# A nanobody against a DUF86 domain-containing protein

The target is a DUF86 domain-containing protein from Planctomycetota.

Target sequence: MRRDPDRDDGAYLWDMLRHAEELVRIAGSRTIEDLKSDRIFRLAVERLIEIIGEASRSVGDETRRRHANIQWRAIEAQRHVLAHEYGDIDVHKIWRVVTTHVPELIEQLRPIVPDPPPDPLPEE

Starting nanobody, numbered sequentially along the chain: EVQLQASGGGLVQAGGSLRLSCAASGSGSIIFSMAWYRQSPGKERELVAKSRFGRIEYADSVKGRFTISNDAAKNTVDLQMNSLKPEDTAVYYCNARYYRATPDRLERLEVWGQGTQVTVSS

Structure prediction before any mutation:
Amino acid sequence: MRRDPDRDDGAYLWDMLRHAEELVRIAGSRTIEDLKSDRIFRLAVERLIEIIGEASRSVGDETRRRHANIQWRAIEAQRHVLAHEYGDIDVHKIWRVVTTHVPELIEQLRPIVPDPPPDPLPEE
Amino acid sequence: EVQLQASGGGLVQAGGSLRLSCAASGSGSIIFSMAWYRQSPGKERELVAKSRFGRIEYADSVKGRFTISNDAAKNTVDLQMNSLKPEDTAVYYCNARYYRATPDRLERLEVWGQGTQVTVSS
């Protein structure tokens, strides 16, 4: 059966955006110390990173080339921080994902996902 | 809600240095951009330096003379201004863009600090 790349990839992009927004929302007033001390928060963060990465892997090559400003390889690699480099150092890497890389991804995804963004900011 | 507290500014002779500082306060927010803008009399406000997603950008007129530093843990952005020229005379403004969590969504917001005067005498 032929794949419909525009329909299928749109759903994956939408999944990426929704879970990225949820990750930033739950981290709102939290700190890096919460990643160390709150196991439920840490597990939620880790799972959301995995979901975003899995959806990213499902996005087709043509869509990736069309939106090359998105760091597709880095997004996929972020889940490996969860699996392979755990100790005190990986908390800082996870926190950078949450506070820098995921917000950047949100700004990159908003203009290309079907739903309009909430209240716009001026273009930069 | 994020609030910005800017400090620094003042009178300095050409060739001198000055450091501006901006601190952001507020809970429930993730700041993703902090920047300095300036406005000279009769001109529009222009970008001086910006730190957005950890990437730094400078206006051409200040490259090599000004350095922005961002401390994400403290939510501060400083502007070190060296080799100042009379043309750098302006009101300097700190700016932040941030996300605020609500139960239903993530809001994108922008806030400006109070201006601080920088005057460079010849």

Every structure and binding effect described here is computed, not measured.

## The binder's arginines and the target's glutamates

The first mutant carries R55Y, R97N and R108F, and the binder is now predicted to bind far less readily. In the starting design, binder R55 in CDR2 forms a salt bridge with target E104. In CDR3, R97 pairs with target E124 and R108 with target E107, and both lie against target L121. The mutant finds no reliable position on the target. The lost positive charges are a likely cause, though this mutant cannot tell them apart. The starting sequence remains the working design.

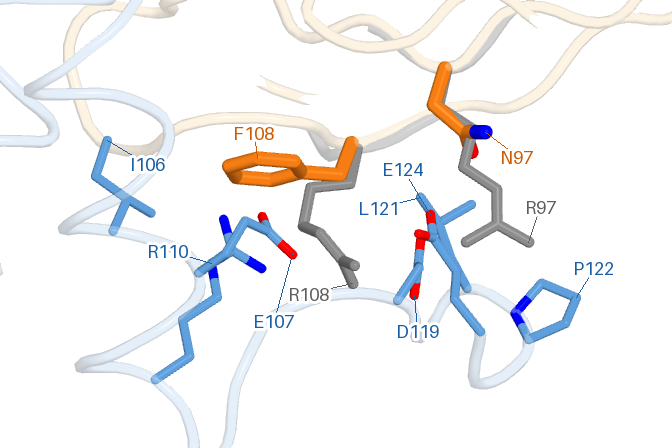
R108F and R97N are overlaid on the earlier pose near target E107, R110, L121 and E124, with old side chains gray, new ones orange and target residues blue. Throughout, dashed lines are the polar contacts of just the one model drawn; only those that persist from model to model count as bonds in the text.

With R108G alone, predicted binding goes down. Binder R108 lies against target E107, R110 and L121, forming its salt bridge despite the nearby positive charge of R110. Glycine removes that repulsion along with the bridge and the packing, and the binder's placement becomes uncertain. The arginine seems to give more than it costs, and it stays.

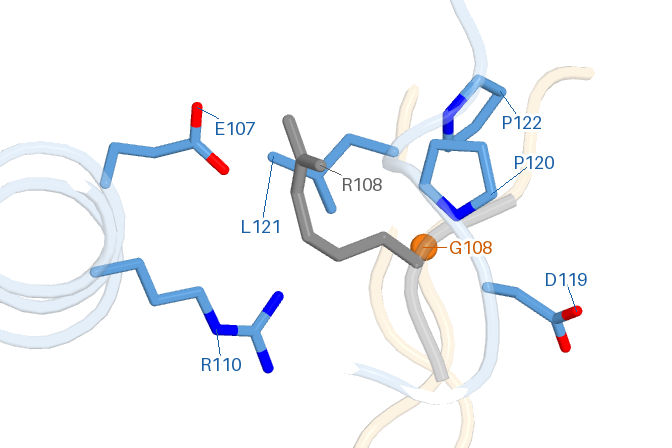
R108G is shown with target E107, R110 and L121.

R55Y, applied by itself, yields a far looser binder in the prediction. Tyrosine can donate a hydrogen bond, but it has no positive charge to pair with target E104, and no dependable complex emerges. That salt bridge appears to be an anchor, so binder R55 is kept.

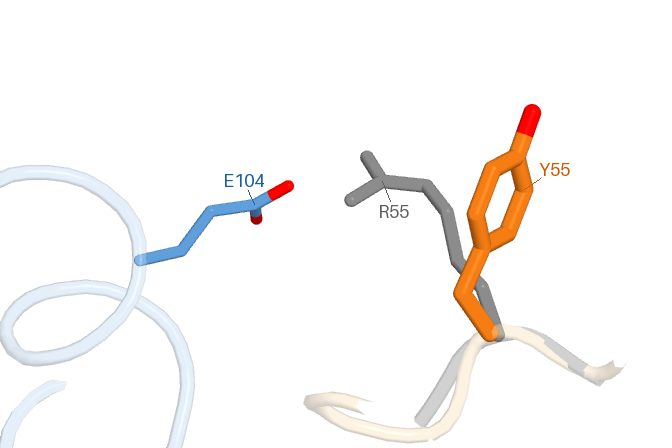
R55Y is overlaid on the earlier pose beside target E104.

## The helical surface around target V24 and P103

Under G28K, Y99I and L106K, modelled binding is far worse. Binder Y99 rests on target V24, P103 and I106 and hydrogen-bonds to target E107. Binder L106 lies against target E21, V24 and R25, while binder G28 only grazes target G28 and S29. The mutant cannot be placed with confidence and is dropped. Isoleucine lacks tyrosine's reach and hydroxyl, and lysine at 106 would bring charge to a partly nonpolar patch, so either could contribute.

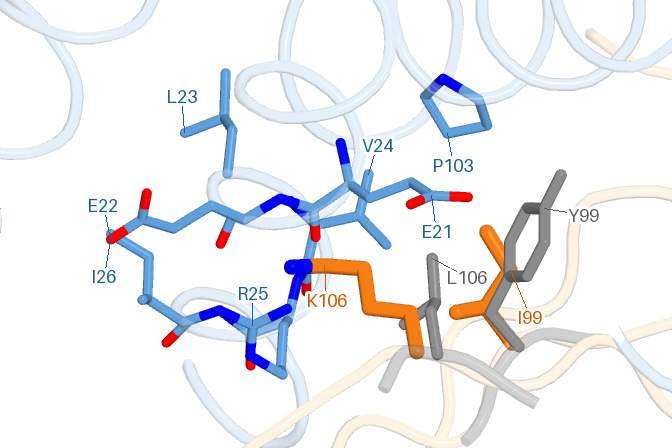
Y99I and L106K are overlaid on the earlier pose near target E21, V24, R25 and P103.

When it comes to F53K, computed binding gets far worse. The ring of binder F53, in CDR2, sits against target P103, E104 and E107. Lysine might seem a good partner for those glutamates, yet the mutant has no well-defined binding position. The site probably favors a broad nonpolar face against the proline and the glutamates' carbon atoms. The working design keeps F53.

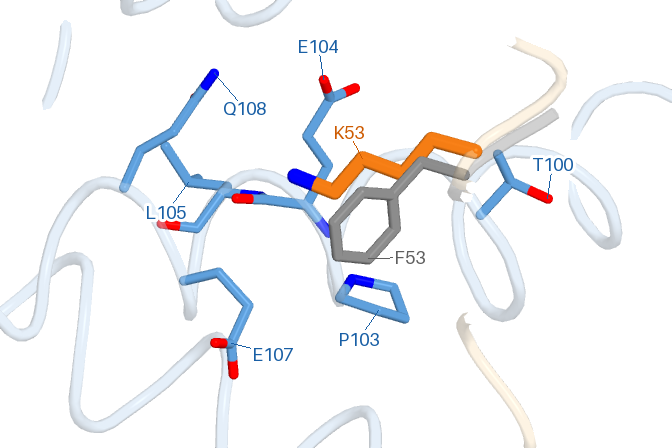
F53K is overlaid on the earlier pose near target P103, E104 and E107.

Given G28N, R55K and A101V, the binder is expected to bind about as before. Binder N28 turns a glancing contact into a backbone-to-backbone hydrogen bond with target G28. Binder K55 preserves the salt bridge to target E104, and binder V101 reaches target V24 and G28 as well as the R25 that alanine touches. The contrast with R55Y suggests that positive charge is what matters at 55, although the mutations could offset one another. The added contacts bring no net gain, and none of these mutations is carried forward.

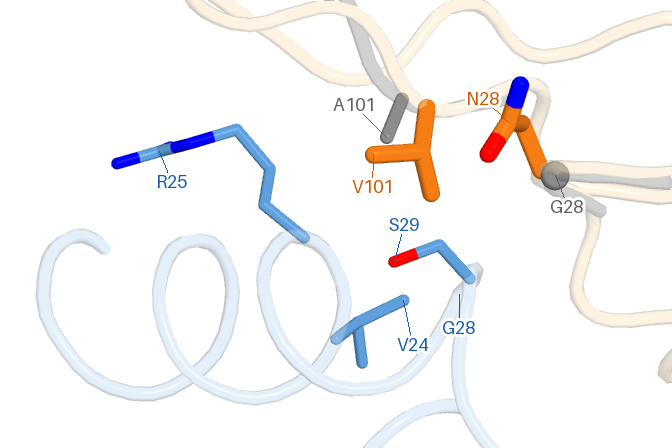
A101V and G28N are shown with target V24, R25, G28 and S29.

## The target's C-terminal tail

With R52S, R97L and R105Y, predicted binding goes up. Binder R52 and R97 both form salt bridges with E124, the target's last residue, and R97 also lies against target L121. Their replacements make no lasting contact with the target. Binder Y105, like the arginine before it, only brushes target R25.

The contacts do not explain the gain. Salt bridges to a probably mobile chain end may be worth little, but no single mutation can take the credit. All three enter the working design.

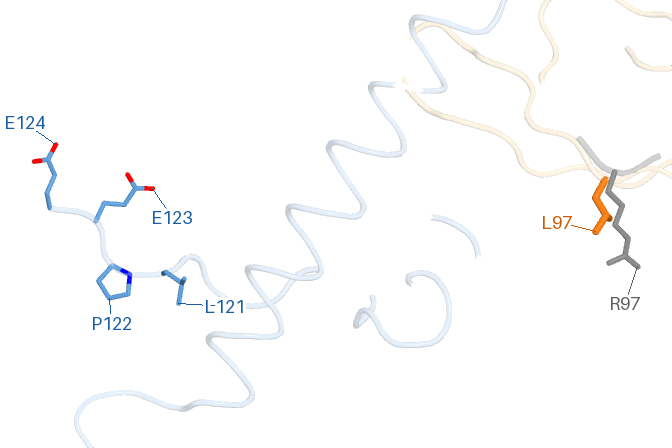
R97L is shown with target L121, P122, E123 and E124.

## Where the CDRs meet the target's helices

F53T, Y105N and L106Y, applied to this new working design, yield a much looser binder in the model. Threonine cannot cover target P103, E104 and E107 as binder F53 does, and tyrosine is bulkier than the leucine lying against target E21, V24 and R25. Binder Y105 has only a faint contact with target R25 to lose. The mutant's placement is unresolved, and it is set aside. The missing ring at 53 is a plausible cause, given F53K.

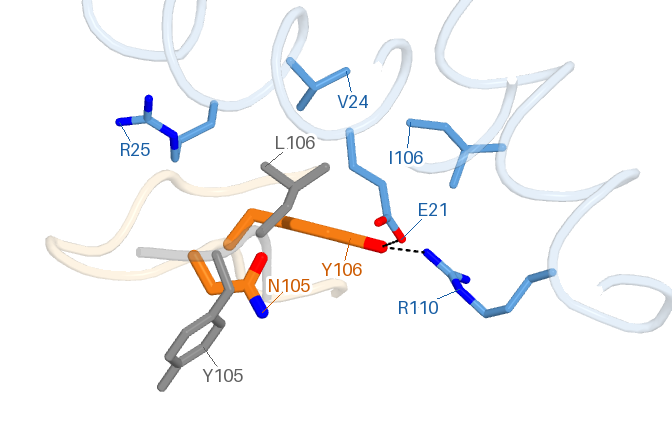
L106Y and Y105N are shown with target E21, V24, R25 and I106.

Under S29L, F32L and R55Y, predicted binding is far worse. In the working design, binder S29 makes no persistent contact, F32 leans on target E107, and R55 pairs with target E104. No convincing complex forms, and the mutations are discarded. Because R55Y is so damaging alone in the starting design, this result says little about the two CDR1 mutations.

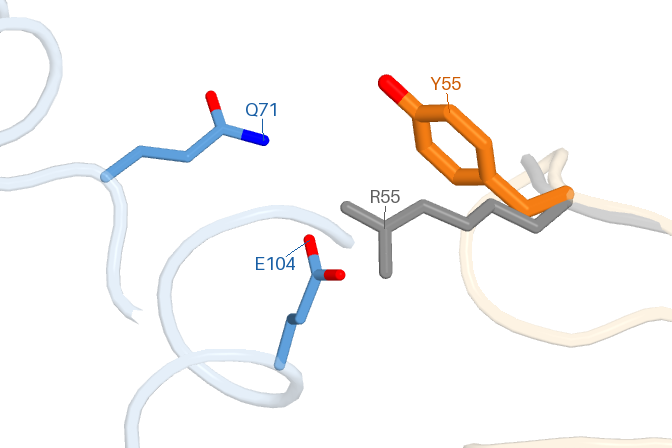
R55Y is overlaid on the earlier pose with target Q71 and E104.

As for F53V, D104Y and Y105W, modelled binding gets far worse. Binder D104 and Y105 merely skim target R25, whereas F53 sits against target P103, E104 and E107. The new contacts cannot be read, since the binder's position is uncertain. Valine may be too small to replace the ring despite being nonpolar, though the large aromatics could also disturb CDR3. The working design is unchanged.

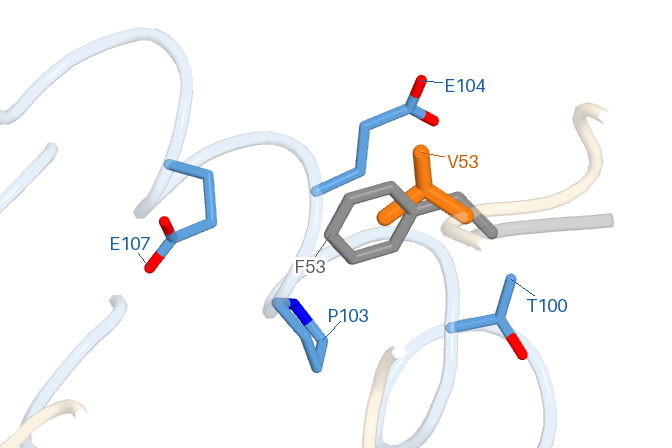
F53V is overlaid on the earlier pose near target T100, P103, E104 and E107.

Carrying F53S, L106W and R108W, the binder is predicted to bind far less readily. Serine removes the ring from beside target P103, tryptophan at 108 cannot form the salt bridge to target E107, and tryptophan at 106 may crowd target E21, V24 and R25. Any of these could explain why the mutant has no settled position, and none is retained.

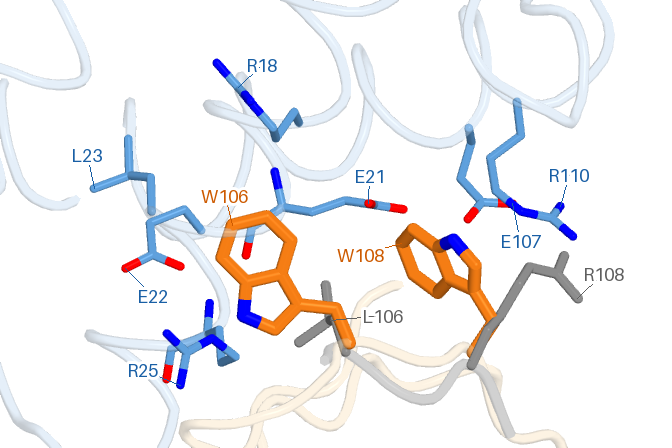
L106W and R108W are overlaid on the earlier pose near target E21, R25, E107 and R110.

With F53Y, Y99N and Y105Q, computed binding goes down sharply. Binder position 53 keeps a ring and gains a hydroxyl, and position 105 has little contact at stake. Asparagine at 99, however, is probably too short and polar to cover target V24, P103 and I106 while reaching E107. The complex is poorly defined, so the added hydroxyl at 53 cannot be cleared of blame. This mutant is also dropped.

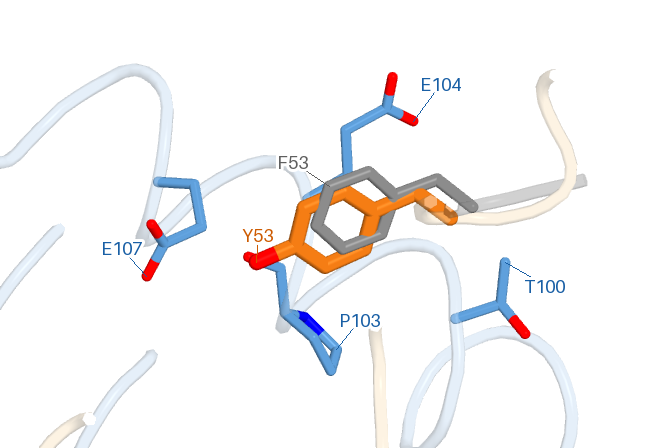
F53Y is overlaid on the earlier pose near target T100, P103, E104 and E107.

R55P, Y105M and R108N, applied together, yield what is predicted to be a far looser binder. Beyond altering the light contact with target R25, they remove the charges that pair with target E104 and E107, and proline may also distort CDR2. The mutant cannot be positioned reliably, which agrees with the single mutants at 55 and 108. The working design stands.

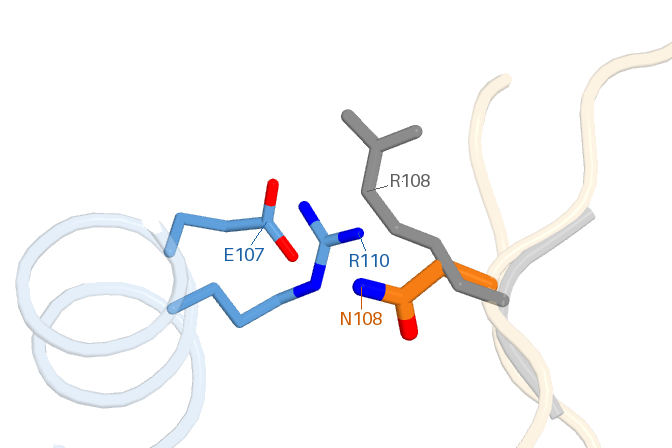
R108N is overlaid on the earlier pose beside target E107 and R110.

## CDR3 beside target V24 and R25

Under L106M, predicted binding is better. Binder M106 keeps leucine's contacts with target E21, V24 and R25 and also reaches target I106. Elsewhere, binder F32 gains contact with target P103, and binder A101 with target V24. Methionine is still nonpolar but longer, unbranched and more flexible, which may let it span the target's helices and seat the neighboring loops more closely. L106M joins the working design.

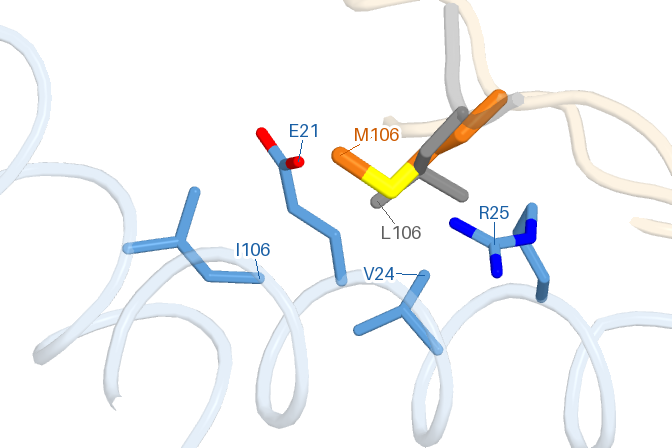
L106M is shown with target E21, V24, R25 and I106.

When it comes to A101T, modelled binding stays about where it was. Binder A101 touches target V24, and threonine adds target R25. As in the mutant containing A101V, a slightly larger side chain fits without evident benefit, so alanine is kept.

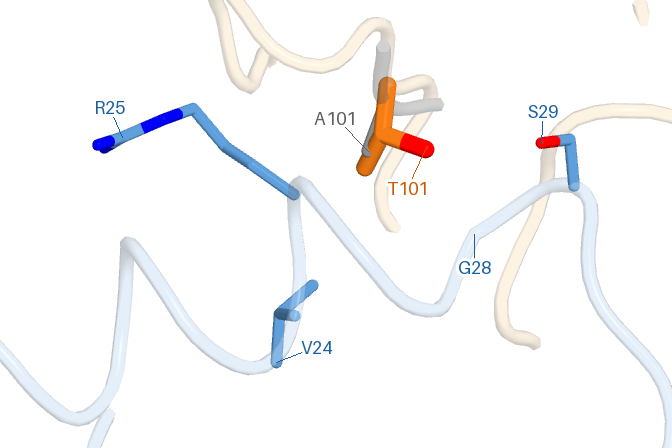
A101T is shown with target V24, R25, G28 and S29.

## The whole interface

The best design overall carries R52S, R97L, R105Y and L106M. It is predicted to bind far better than the starting nanobody, and its interface is modelled with moderate confidence.

Final sequence: EVQLQASGGGLVQAGGSLRLSCAASGSGSIIFSMAWYRQSPGKERELVAKSSFGRIEYADSVKGRFTISNDAAKNTVDLQMNSLKPEDTAVYYCNALYYRATPDYMERLEVWGQGTQVTVSS

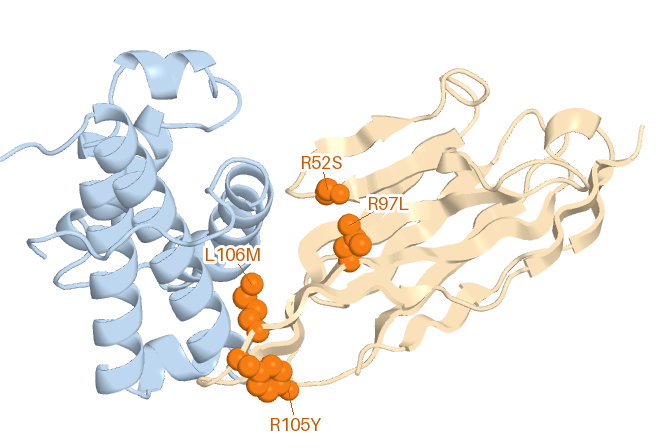
The final complex is shown with the target pale blue, the binder pale orange and the side chains that differ from the start as orange spheres.

The predictions favor a binder that covers the helical surface around target V24, P103 and I106 with nonpolar groups and meets the neighboring E104 and E107 with positive charges. On the binder, that means phenylalanine at 53, a flexible nonpolar methionine at 106, arginine at 108, and arginine or apparently lysine at 55. Binder Y99 supplies both packing and a hydrogen bond and looks worth keeping, although it is only ever changed alongside other positions. Binder I30 and F32 add nonpolar packing from CDR1, and position 101 tolerates small side chains.

The predictions argue against neutralizing binder position 55 or 108 and against removing the ring at 53. Less certainly, they disfavor shortening Y99 or placing lysine or a bulky aromatic at 106. The salt bridges from binder 52 and 97 to the target's terminal E124 appear dispensable, so a charge pair's value seems to depend on where it sits on the target.